Antibody Fv design against a Desulfogranum DUF7352 domain-containing protein

Target sequence: MKTIRKYHLQPNKHQTIKLPTGSRILGVDAKGEDTPVLWALVDPEKDTELKSLALYATGTELPDDPGHYLGSFQLFDGTLEFHAFEEQTLSTQE

Starting Fv: VH: QVHLVQSGSELKKPGASVKVSCKASGYGSIIWSRKWVRQAPGQGLEWMGWIPIFDENTAYAQGFTGRFVFSLDTSVDTAFLEISSLKTEDTGIYYCATYAVRNRDYLEDDDGGKYVWGRGTLVTVSS VL: QSVLTQPPSASGTPGQSVNISCSGSSSNIGALKVYWYQQLPGTAPKLLIYRNDKRPSGVPDRFSGSKSDTSASLAISGLRSEDEADYYCATFDETLLQYLFGGGTKLTVL

Predicted starting complex, target first:
Amino acid sequence: MKTIRKYHLQPNKHQTIKLPTGSRILGVDAKGEDTPVLWALVDPEKDTELKSLALYATGTELPDDPGHYLGSFQLFDGTLEFHAFEEQTLSTQE
Amino acid sequence: QVHLVQSGSELKKPGASVKVSCKASGYGSIIWSRKWVRQAPGQGLEWMGWIPIFDENTAYAQGFTGRFVFSLDTSVDTAFLEISSLKTEDTGIYYCATYAVRNRDYLEDDDGGKYVWGRGTLVTVSS
Amino acid sequence: QSVLTQPPSASGTPGQSVNISCSGSSSNIGALKVYWYQQLPGTAPKLLIYRNDKRPSGVPDRFSGSKSDTSASLAISGLRSEDEADYYCATFDETLLQYLFGGGTKLTVL
């Protein structure tokens, strides 16, 4: 029923990704070809929902609450390293 | 199919400036950077540097850290190379290049990416 | 004065094989992946080999790459007249923190 799918990350600092409801993001990777991807455990029969993501280069200033860490990937033979976070679109309880 | 479309040839005098454009055009492409390469007449390829699509961490090779400025306009998918205070030794062909992948909902196989080069822009600097 | 050293020329006859060498150091070829480019006269460079030994779609299998220690080699088998071009190796250098091109090799098909 569930499977692992691979999704392209977009070349935007902030972005959304459409995943089946109840999906679990497993991590990020660039595969060494400057093509960052996200791995998710999904149930393909579920309806989709939007997840908000942010990408930050190592050494740049981040917001105080960047969200849940998903991992890192390297681009351009390791000259640039990015860190991916799942953003919380609303923090209405706080 | 992704294409990098570069602006046309330029004829300039020493001391002038030039701005070369490199527009990414093609259906459903994901591109994370632009790379710049120079080739002087009768010479080999020379790495100039690259500009990431965001995060302004532009990298210049040794020898290109002064009069050469890379910039990017993401609203029209166009990278620019500006050369100021042109010298006759700046004469050459300027290429842009990238690795481009198809934009899909999700991937089942390899990303289907391709290395793409523009046709080059000849910049001639003479008195 | 290229950090990556290639012979300035190479030659062969149709149907033969030719190897083009690329010598570097432990900070580039010894540590990082090697790329090979073909440049036909009057055209932009074209990638022939990426990540040491892989061919992009559309590149014939008579082109092959290899790497050992701090040297790389491009092999062209079944040489054809259309293979007459300039050939460049390329790799990143982790000490200089930049990409490097070899000086290039002009291949003549006699």

The site combines the target's R5–K13 stretch, a loop from K31 to P36 bearing the acidic E33 and D34, and a largely hydrophobic surface around L55, F73, L75, F76, L80 and F82. Initially, CDR-H1 and CDR-H2 lie against P11 and the hydrophobic surface, CDR-H3 runs along R5–H8, and the light chain reaches E33 and D77.

Binder residues carry H: or L: for the heavy or light chain, and target residues have no prefix. Numbering is sequential along each chain and follows no antibody scheme. Each mutation's effect is inferred from a modelled complex, so structures and outcomes are computed, not measured. Every step starts from the baseline, the best design so far, and is compared with it.

Step 1. H:W32L with L:R51D is predicted to bind far worse. In the baseline, the CDR-H1 tryptophan nestles among L9, Q10, P11, P36, L55 and L75, while the CDR-L2 arginine forms a salt bridge with E33. The variant cannot be placed reliably. Leucine may underfill the tryptophan's space, and aspartate may repel E33.

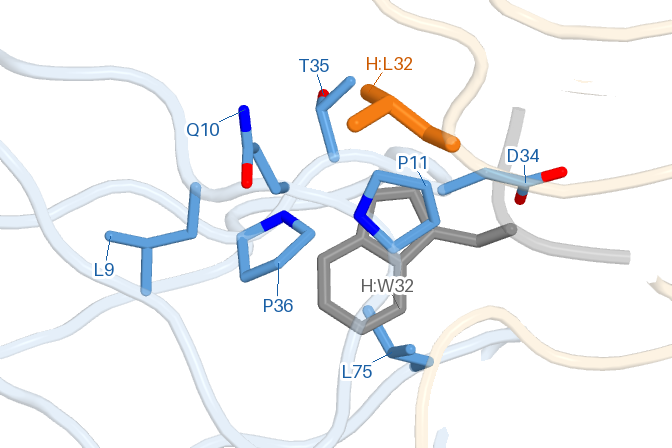
H:W32L near L9, P11, P36 and L75, with the old side chain gray, the new one orange and target residues blue. Each close-up shows one of several predicted models, with close polar atoms joined by dashes; the text counts only contacts that most of the models share.

Step 2. Pairing H:W32R with L:Y35H also makes predicted binding far worse. No dependable binding mode emerges. The CDR-L1 tyrosine only grazes D77 beforehand, so suspicion falls mainly on putting a charged arginine into the tryptophan's mostly nonpolar surroundings.

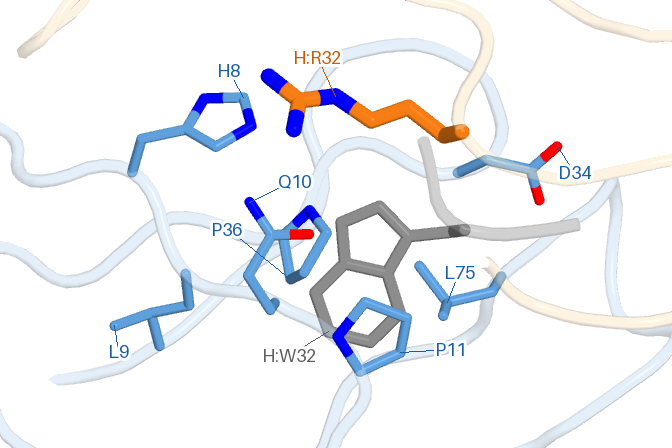
H:W32R with target residues H8, L9, P11, P36 and L75.

Step 3. With H:W32I and H:F54I, the Fv is predicted to bind far worse. H:F54 in CDR-H2 normally rests against P11, N12, K13, L55 and F82, sharing P11 and L55 with H:W32. Without both rings, the Fv's position is uncertain. Isoleucine is still hydrophobic, which suggests that size or flat shape matters at one or both positions.

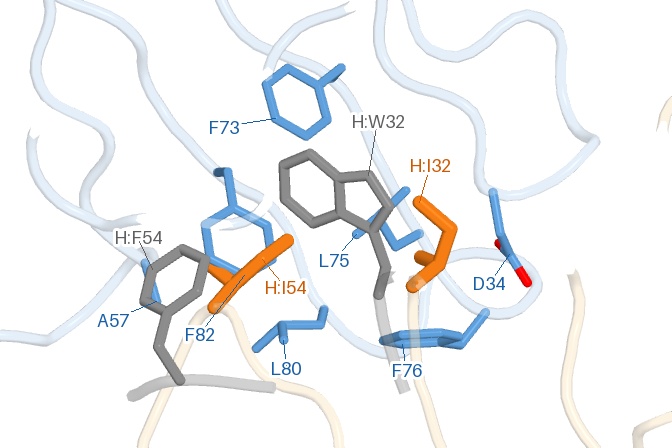
H:W32I and H:F54I laid onto the earlier design's pose, with F73, L75, F76, L80 and F82.

Step 4. H:S29P plus H:V101T leaves predicted binding about the same. Neither serine nor proline at this CDR-H1 position keeps in contact with the target. In CDR-H3, threonine lies against H8 and T35 just as valine does, consistent with their similar branched shapes. The starting design remains the baseline.

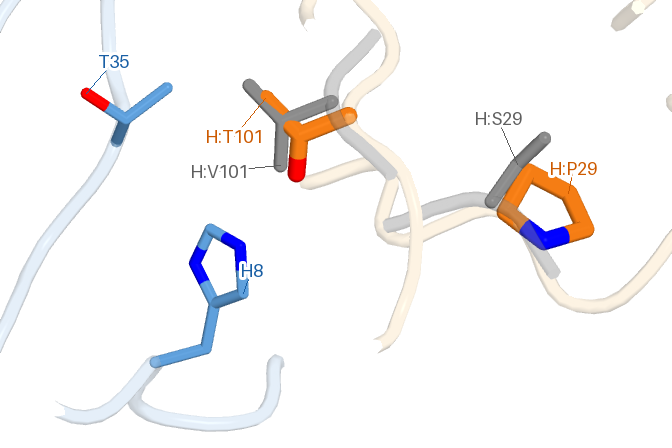
H:V101T and H:S29P, shown with H8 and T35.

Step 5. H:L107V and H:Y115S, both in CDR-H3, give a design predicted to bind better. Valine preserves leucine's backbone-to-backbone hydrogen bond with K6 and its packing against K6 and H8. Serine gives up the tyrosine's hydrogen bond to E33. Nearby, H:D111 comes against H8 and H:D109 loses a backbone hydrogen bond to K6. These contacts do not readily explain the gain. Both mutations enter the baseline.

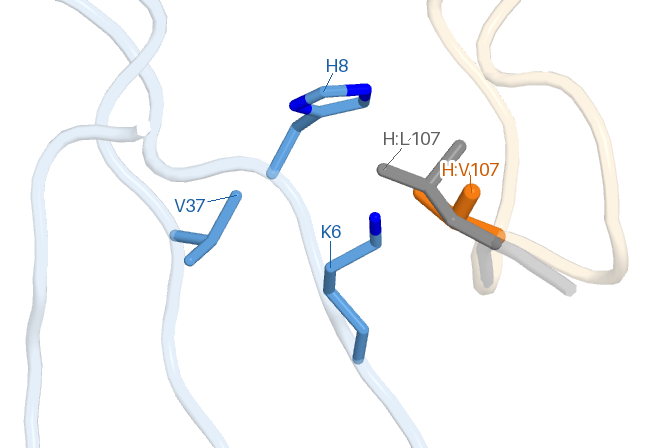
H:L107V beside K6, H8 and V37.

Step 6. The combination of H:W32D and L:R51Y is predicted to bind far worse. The model finds no trustworthy arrangement for the complex. L:R51 only brushes G32 and E33 in this baseline, whereas H:W32 is extensively packed, so the small, charged aspartate is the likelier cause.

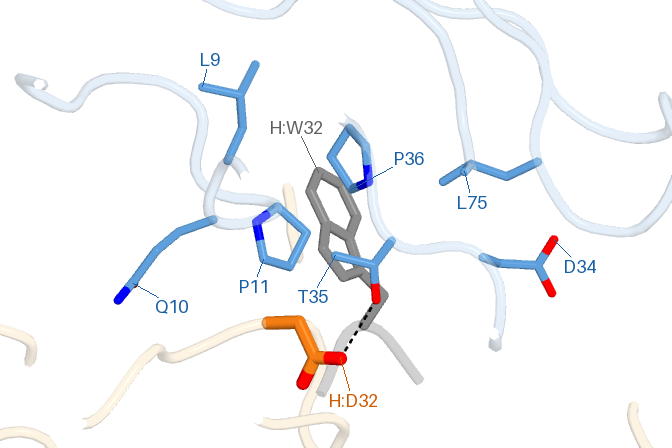
H:W32D among L9, Q10, P11, P36 and L75.

Step 7. H:V101Q with L:R51Y is predicted to bind worse. Glutamine keeps valine's contact with T35 but loses H8, and the tyrosine settles against G32. H:Y99 shifts from T35 to D34 and the E33 backbone, H:D111 leaves H8, and H:R102 gains a backbone hydrogen bond to it. Either mutation could be responsible, but a defined complex survives L:R51Y, which further implicates H:W32D in step 6.

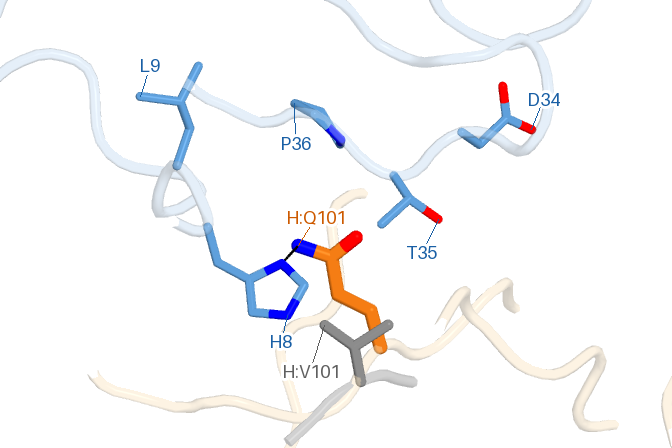
H:V101Q near H8, D34 and T35.

Step 8. Predicted binding is better with H:R34Y and H:G113L. The CDR-H3 leucine reaches E33, where glycine makes no lasting contact, while the CDR-H1 position stays off the target with either residue. H:D55 now meets F82, L:L32 meets D77 and L:R51 meets K31, although H:Y99 leaves T35 and H:D111 leaves H8. Added packing or an indirect adjustment of the loops could account for the gain. Both mutations are carried forward.

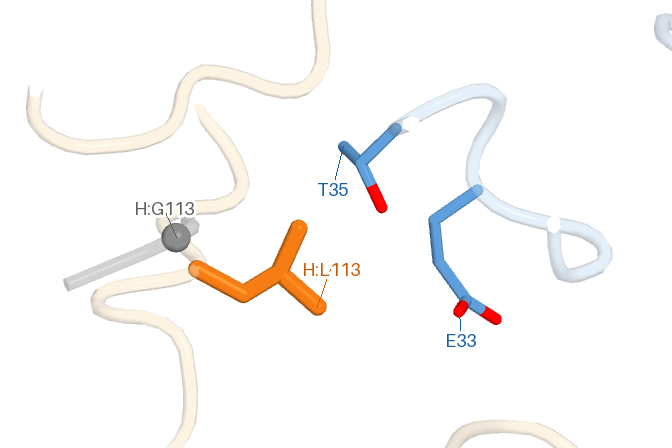
H:G113L beside E33 and T35.

Step 9. H:N103A together with H:D105I is predicted to bind worse. Both lie in CDR-H3. Alanine cannot make asparagine's hydrogen bond to Q10, and isoleucine only skims Y7 and K18, adding little to aspartate's faint contact with Y7. H:D55 also loses F82. The missing hydrogen bond is a plausible cause.

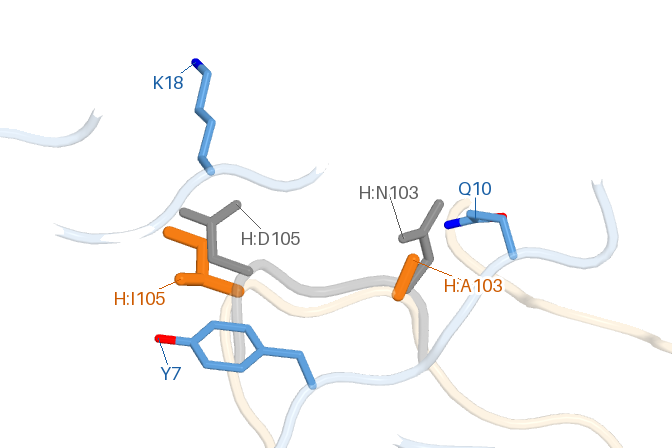
H:D105I and H:N103A with Y7, Q10 and K18.

Step 10. A variant carrying H:I30F and L:L32A is predicted to bind far worse. In CDR-H1, phenylalanine spreads over H8, Q10 and P11, where isoleucine touches just Q10. In CDR-L1, alanine loses leucine's contact with D77. The H:N103 hydrogen bond to Q10 disappears, as does packing of H:W32 against F73 and H:D55 against F82. The larger ring may gain its contacts by displacing its neighbours.

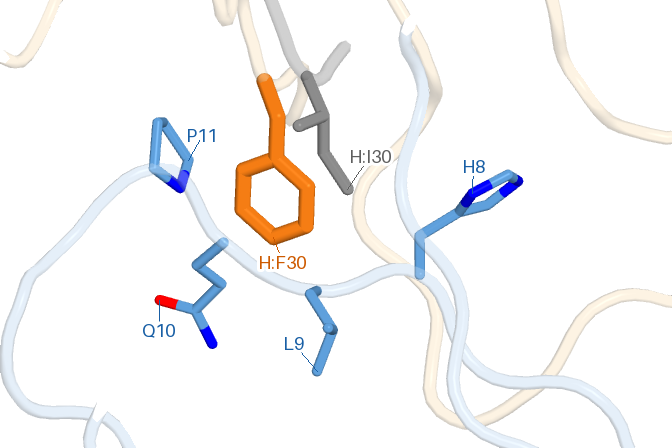
H:I30F against H8, L9, Q10 and P11.

Step 11. H:P52L alone is predicted to bind far better. The CDR-H2 proline has no persistent target contact in this baseline, whereas leucine reaches L75, F76 and F82. The gain belongs to this single mutation, probably because the longer nonpolar side chain fills space against the hydrophobic surface. It joins the baseline.

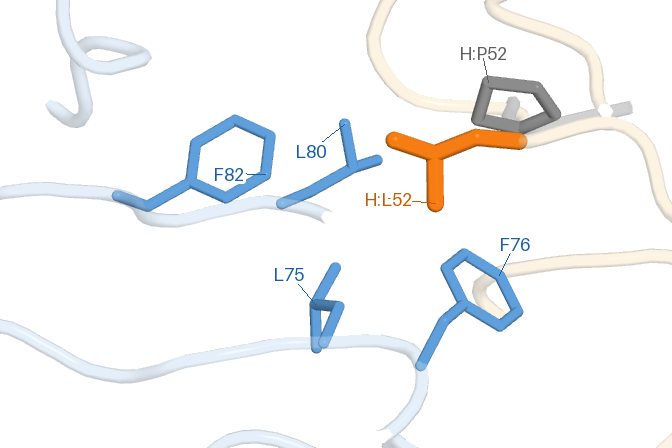
H:P52L facing L75, F76, L80 and F82.

Step 12. H:D110E makes no appreciable difference to predicted binding. The CDR-H3 aspartate forms a salt bridge with K6, while the longer glutamate hardly touches it. That bridge seems to contribute little, as is common for charge pairs open to water. The baseline keeps aspartate.

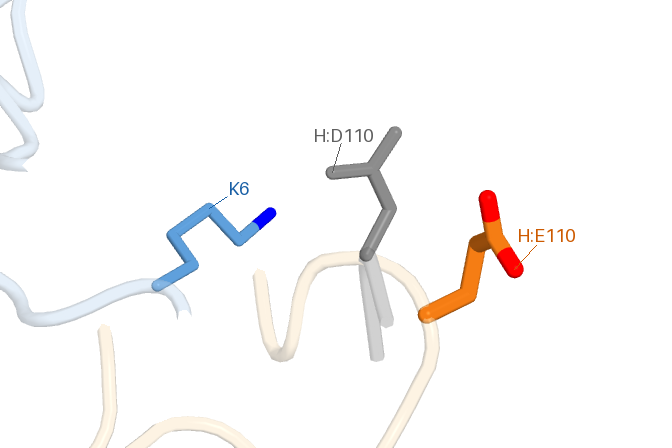
H:D110E next to K6.

Step 13. With H:W32Q and H:V107D, the design is predicted to bind worse. Glutamine retains the hydrogen bond that tryptophan now makes to the L9 backbone, along with contacts to P11 and P36, but loses packing against L9, Q10, L55, F73 and L75. Aspartate keeps valine's contacts and adds a hydrogen bond to H8. Elsewhere, H:N57 gains L80, and L:R51 no longer lies against K31 and E33. The polar contacts apparently cannot make up for the lost packing.

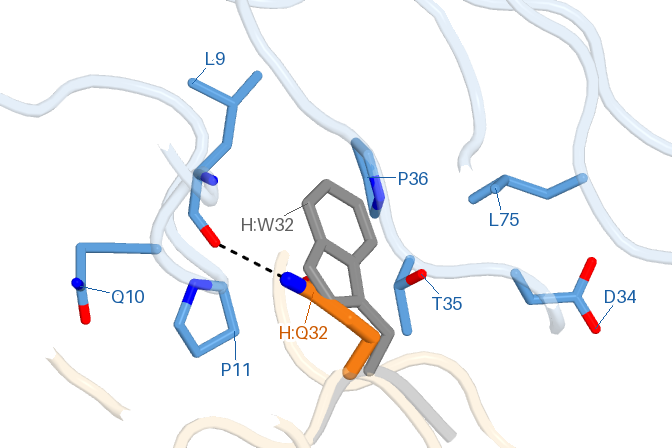
H:W32Q with L9, Q10, P11, P36 and L75.

Step 14. H:L113Y is predicted to bind about as well as the baseline. Tyrosine leans on E33 as leucine does, and H:K35 picks up a contact with F76. The position seems to accept either bulky side chain, and leucine stays.

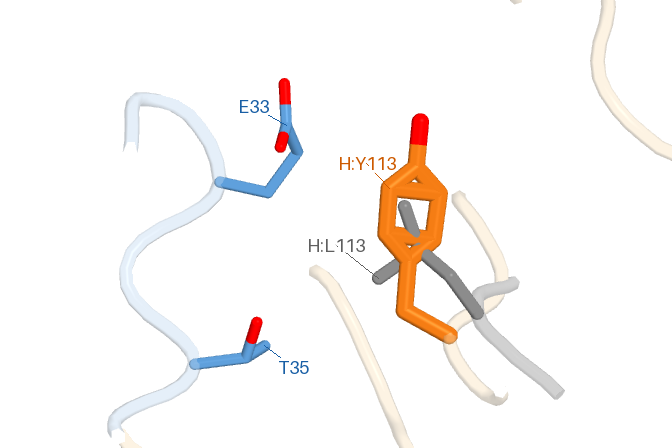
H:L113Y beside E33 and T35.

Step 15. Predicted binding is worse for H:D105K with L:F92L. Aspartate lightly touches Y7 and K18, and lysine only Y7. In CDR-L3, leucine maintains phenylalanine's contact with D77. The contacts leave the decline unexplained, though a positive charge near K18 or the smaller light-chain side chain might contribute.

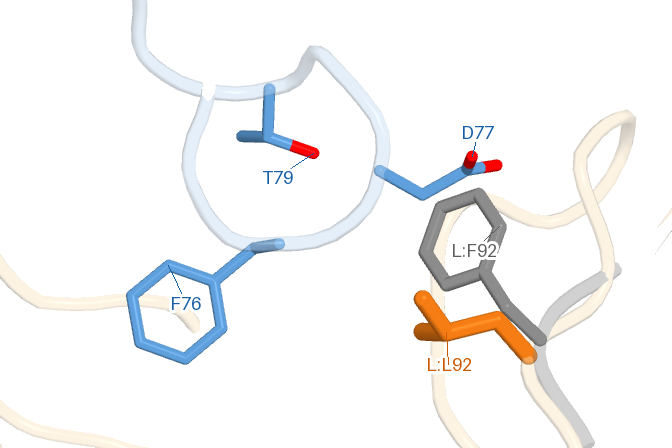
L:F92L near F76, D77 and T79.

Step 16. H:I30V plus H:L52N is predicted to bind worse. Valine still meets Q10. Asparagine keeps F76 and touches L80, as H:N57 now does, but loses leucine's contacts with L75 and F82. In agreement with step 11, this suggests that nonpolar packing against those residues matters, although the valine's share is not isolated.

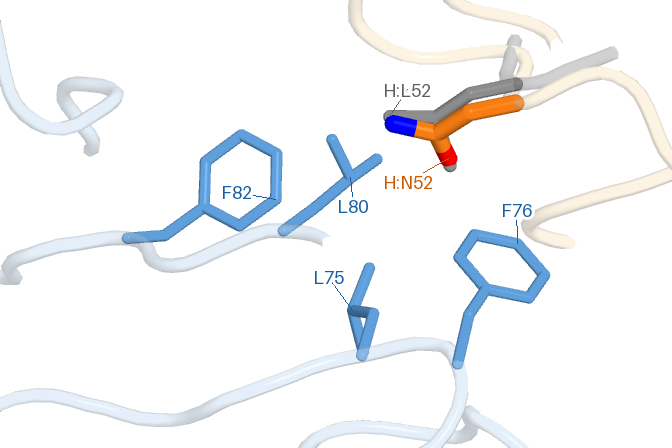
H:L52N facing L75, F76, L80 and F82.

Step 17. Combining H:W50Y with H:V101Q yields an Fv predicted to bind worse. The smaller CDR-H2 ring holds on to F76 and L80 but loses T79. This time glutamine keeps both H8 and T35 and adds a hydrogen bond to H8. Reduced aromatic coverage may be the cost, or glutamine may fit poorly despite its contacts, since both variants containing it decline.

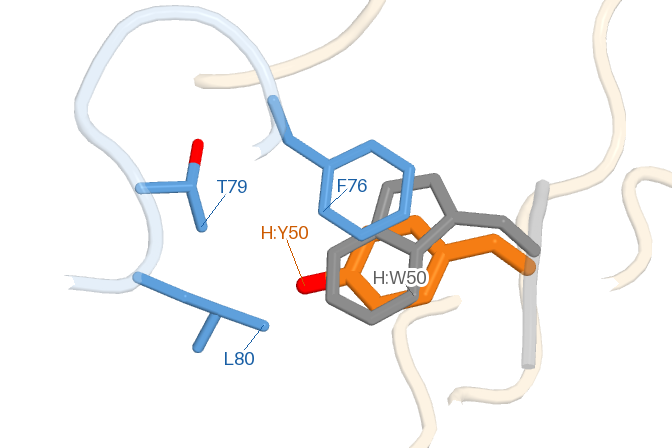
H:W50Y with F76, T79 and L80.

Step 18. H:D109W and L:Y35D together leave predicted binding essentially unchanged. Neither residue at the CDR-H3 position engages the target consistently. The light-chain aspartate loses tyrosine's hydrogen bond and packing with E33, while framework residue L:Y50 comes against E33 and may compensate. Neither mutation is kept.

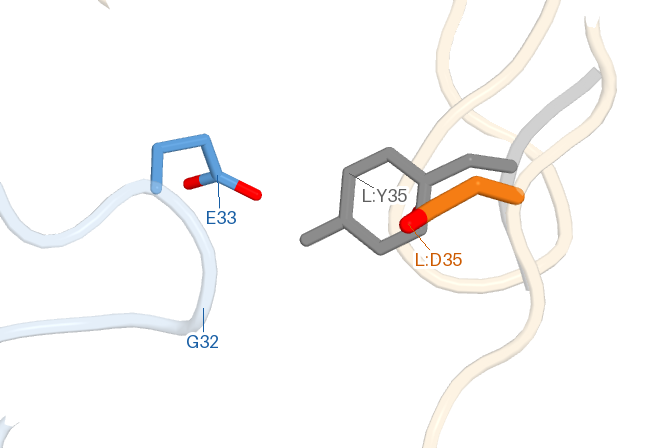
L:Y35D near G32 and E33.

The best design overall is the baseline from step 11. It carries H:R34Y, H:P52L, H:L107V, H:G113L and H:Y115S, with the light chain unchanged. Its interface is modelled with confidence, and it is predicted to bind far better than the start.

Final Fv: VH: QVHLVQSGSELKKPGASVKVSCKASGYGSIIWSYKWVRQAPGQGLEWMGWILIFDENTAYAQGFTGRFVFSLDTSVDTAFLEISSLKTEDTGIYYCATYAVRNRDYVEDDDGLKSVWGRGTLVTVSS VL: QSVLTQPPSASGTPGQSVNISCSGSSSNIGALKVYWYQQLPGTAPKLLIYRNDKRPSGVPDRFSGSKSDTSASLAISGLRSEDEADYYCATFDETLLQYLFGGGTKLTVL

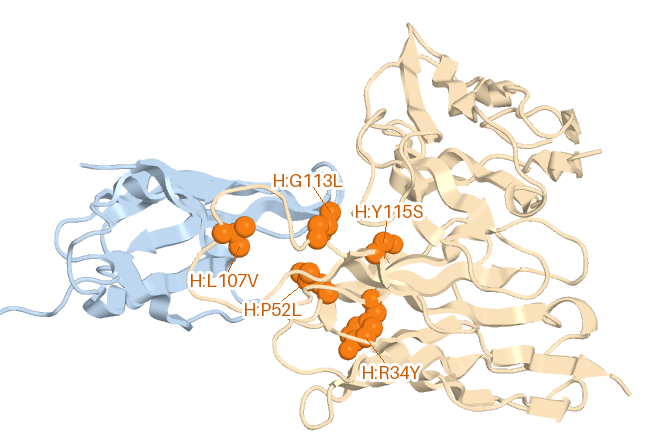
The final complex, with the target pale blue, the binder pale orange and side chains that differ from the start as orange spheres.

Against this target, the predictions favor broad hydrophobic packing from CDR-H1 and CDR-H2. The clearest preference is for a nonpolar side chain like H:L52 that reaches L75, F76 and F82. H:W32 spans from P11 and P36 to L55, F73 and L75 while hydrogen bonding to the L9 backbone. Every variant replacing it fares worse, though each carries a second mutation. The aromatic H:W50 and H:F54 complete this surface and appear worth keeping, also on evidence from paired mutations.

Around that core, the predictions favor compact branched residues at H:V101 and H:V107, with the latter's backbone paired to K6, a hydrogen-bonding partner for Q10 at H:N103, and leucine or tyrosine at H:L113 against E33. The H:D110 salt bridge and individual hydrogen bonds to E33 look dispensable. They argue against smaller or charged replacements for H:W32 and a polar one for H:L52, and more tentatively against a ring at H:I30 or glutamine at H:V101.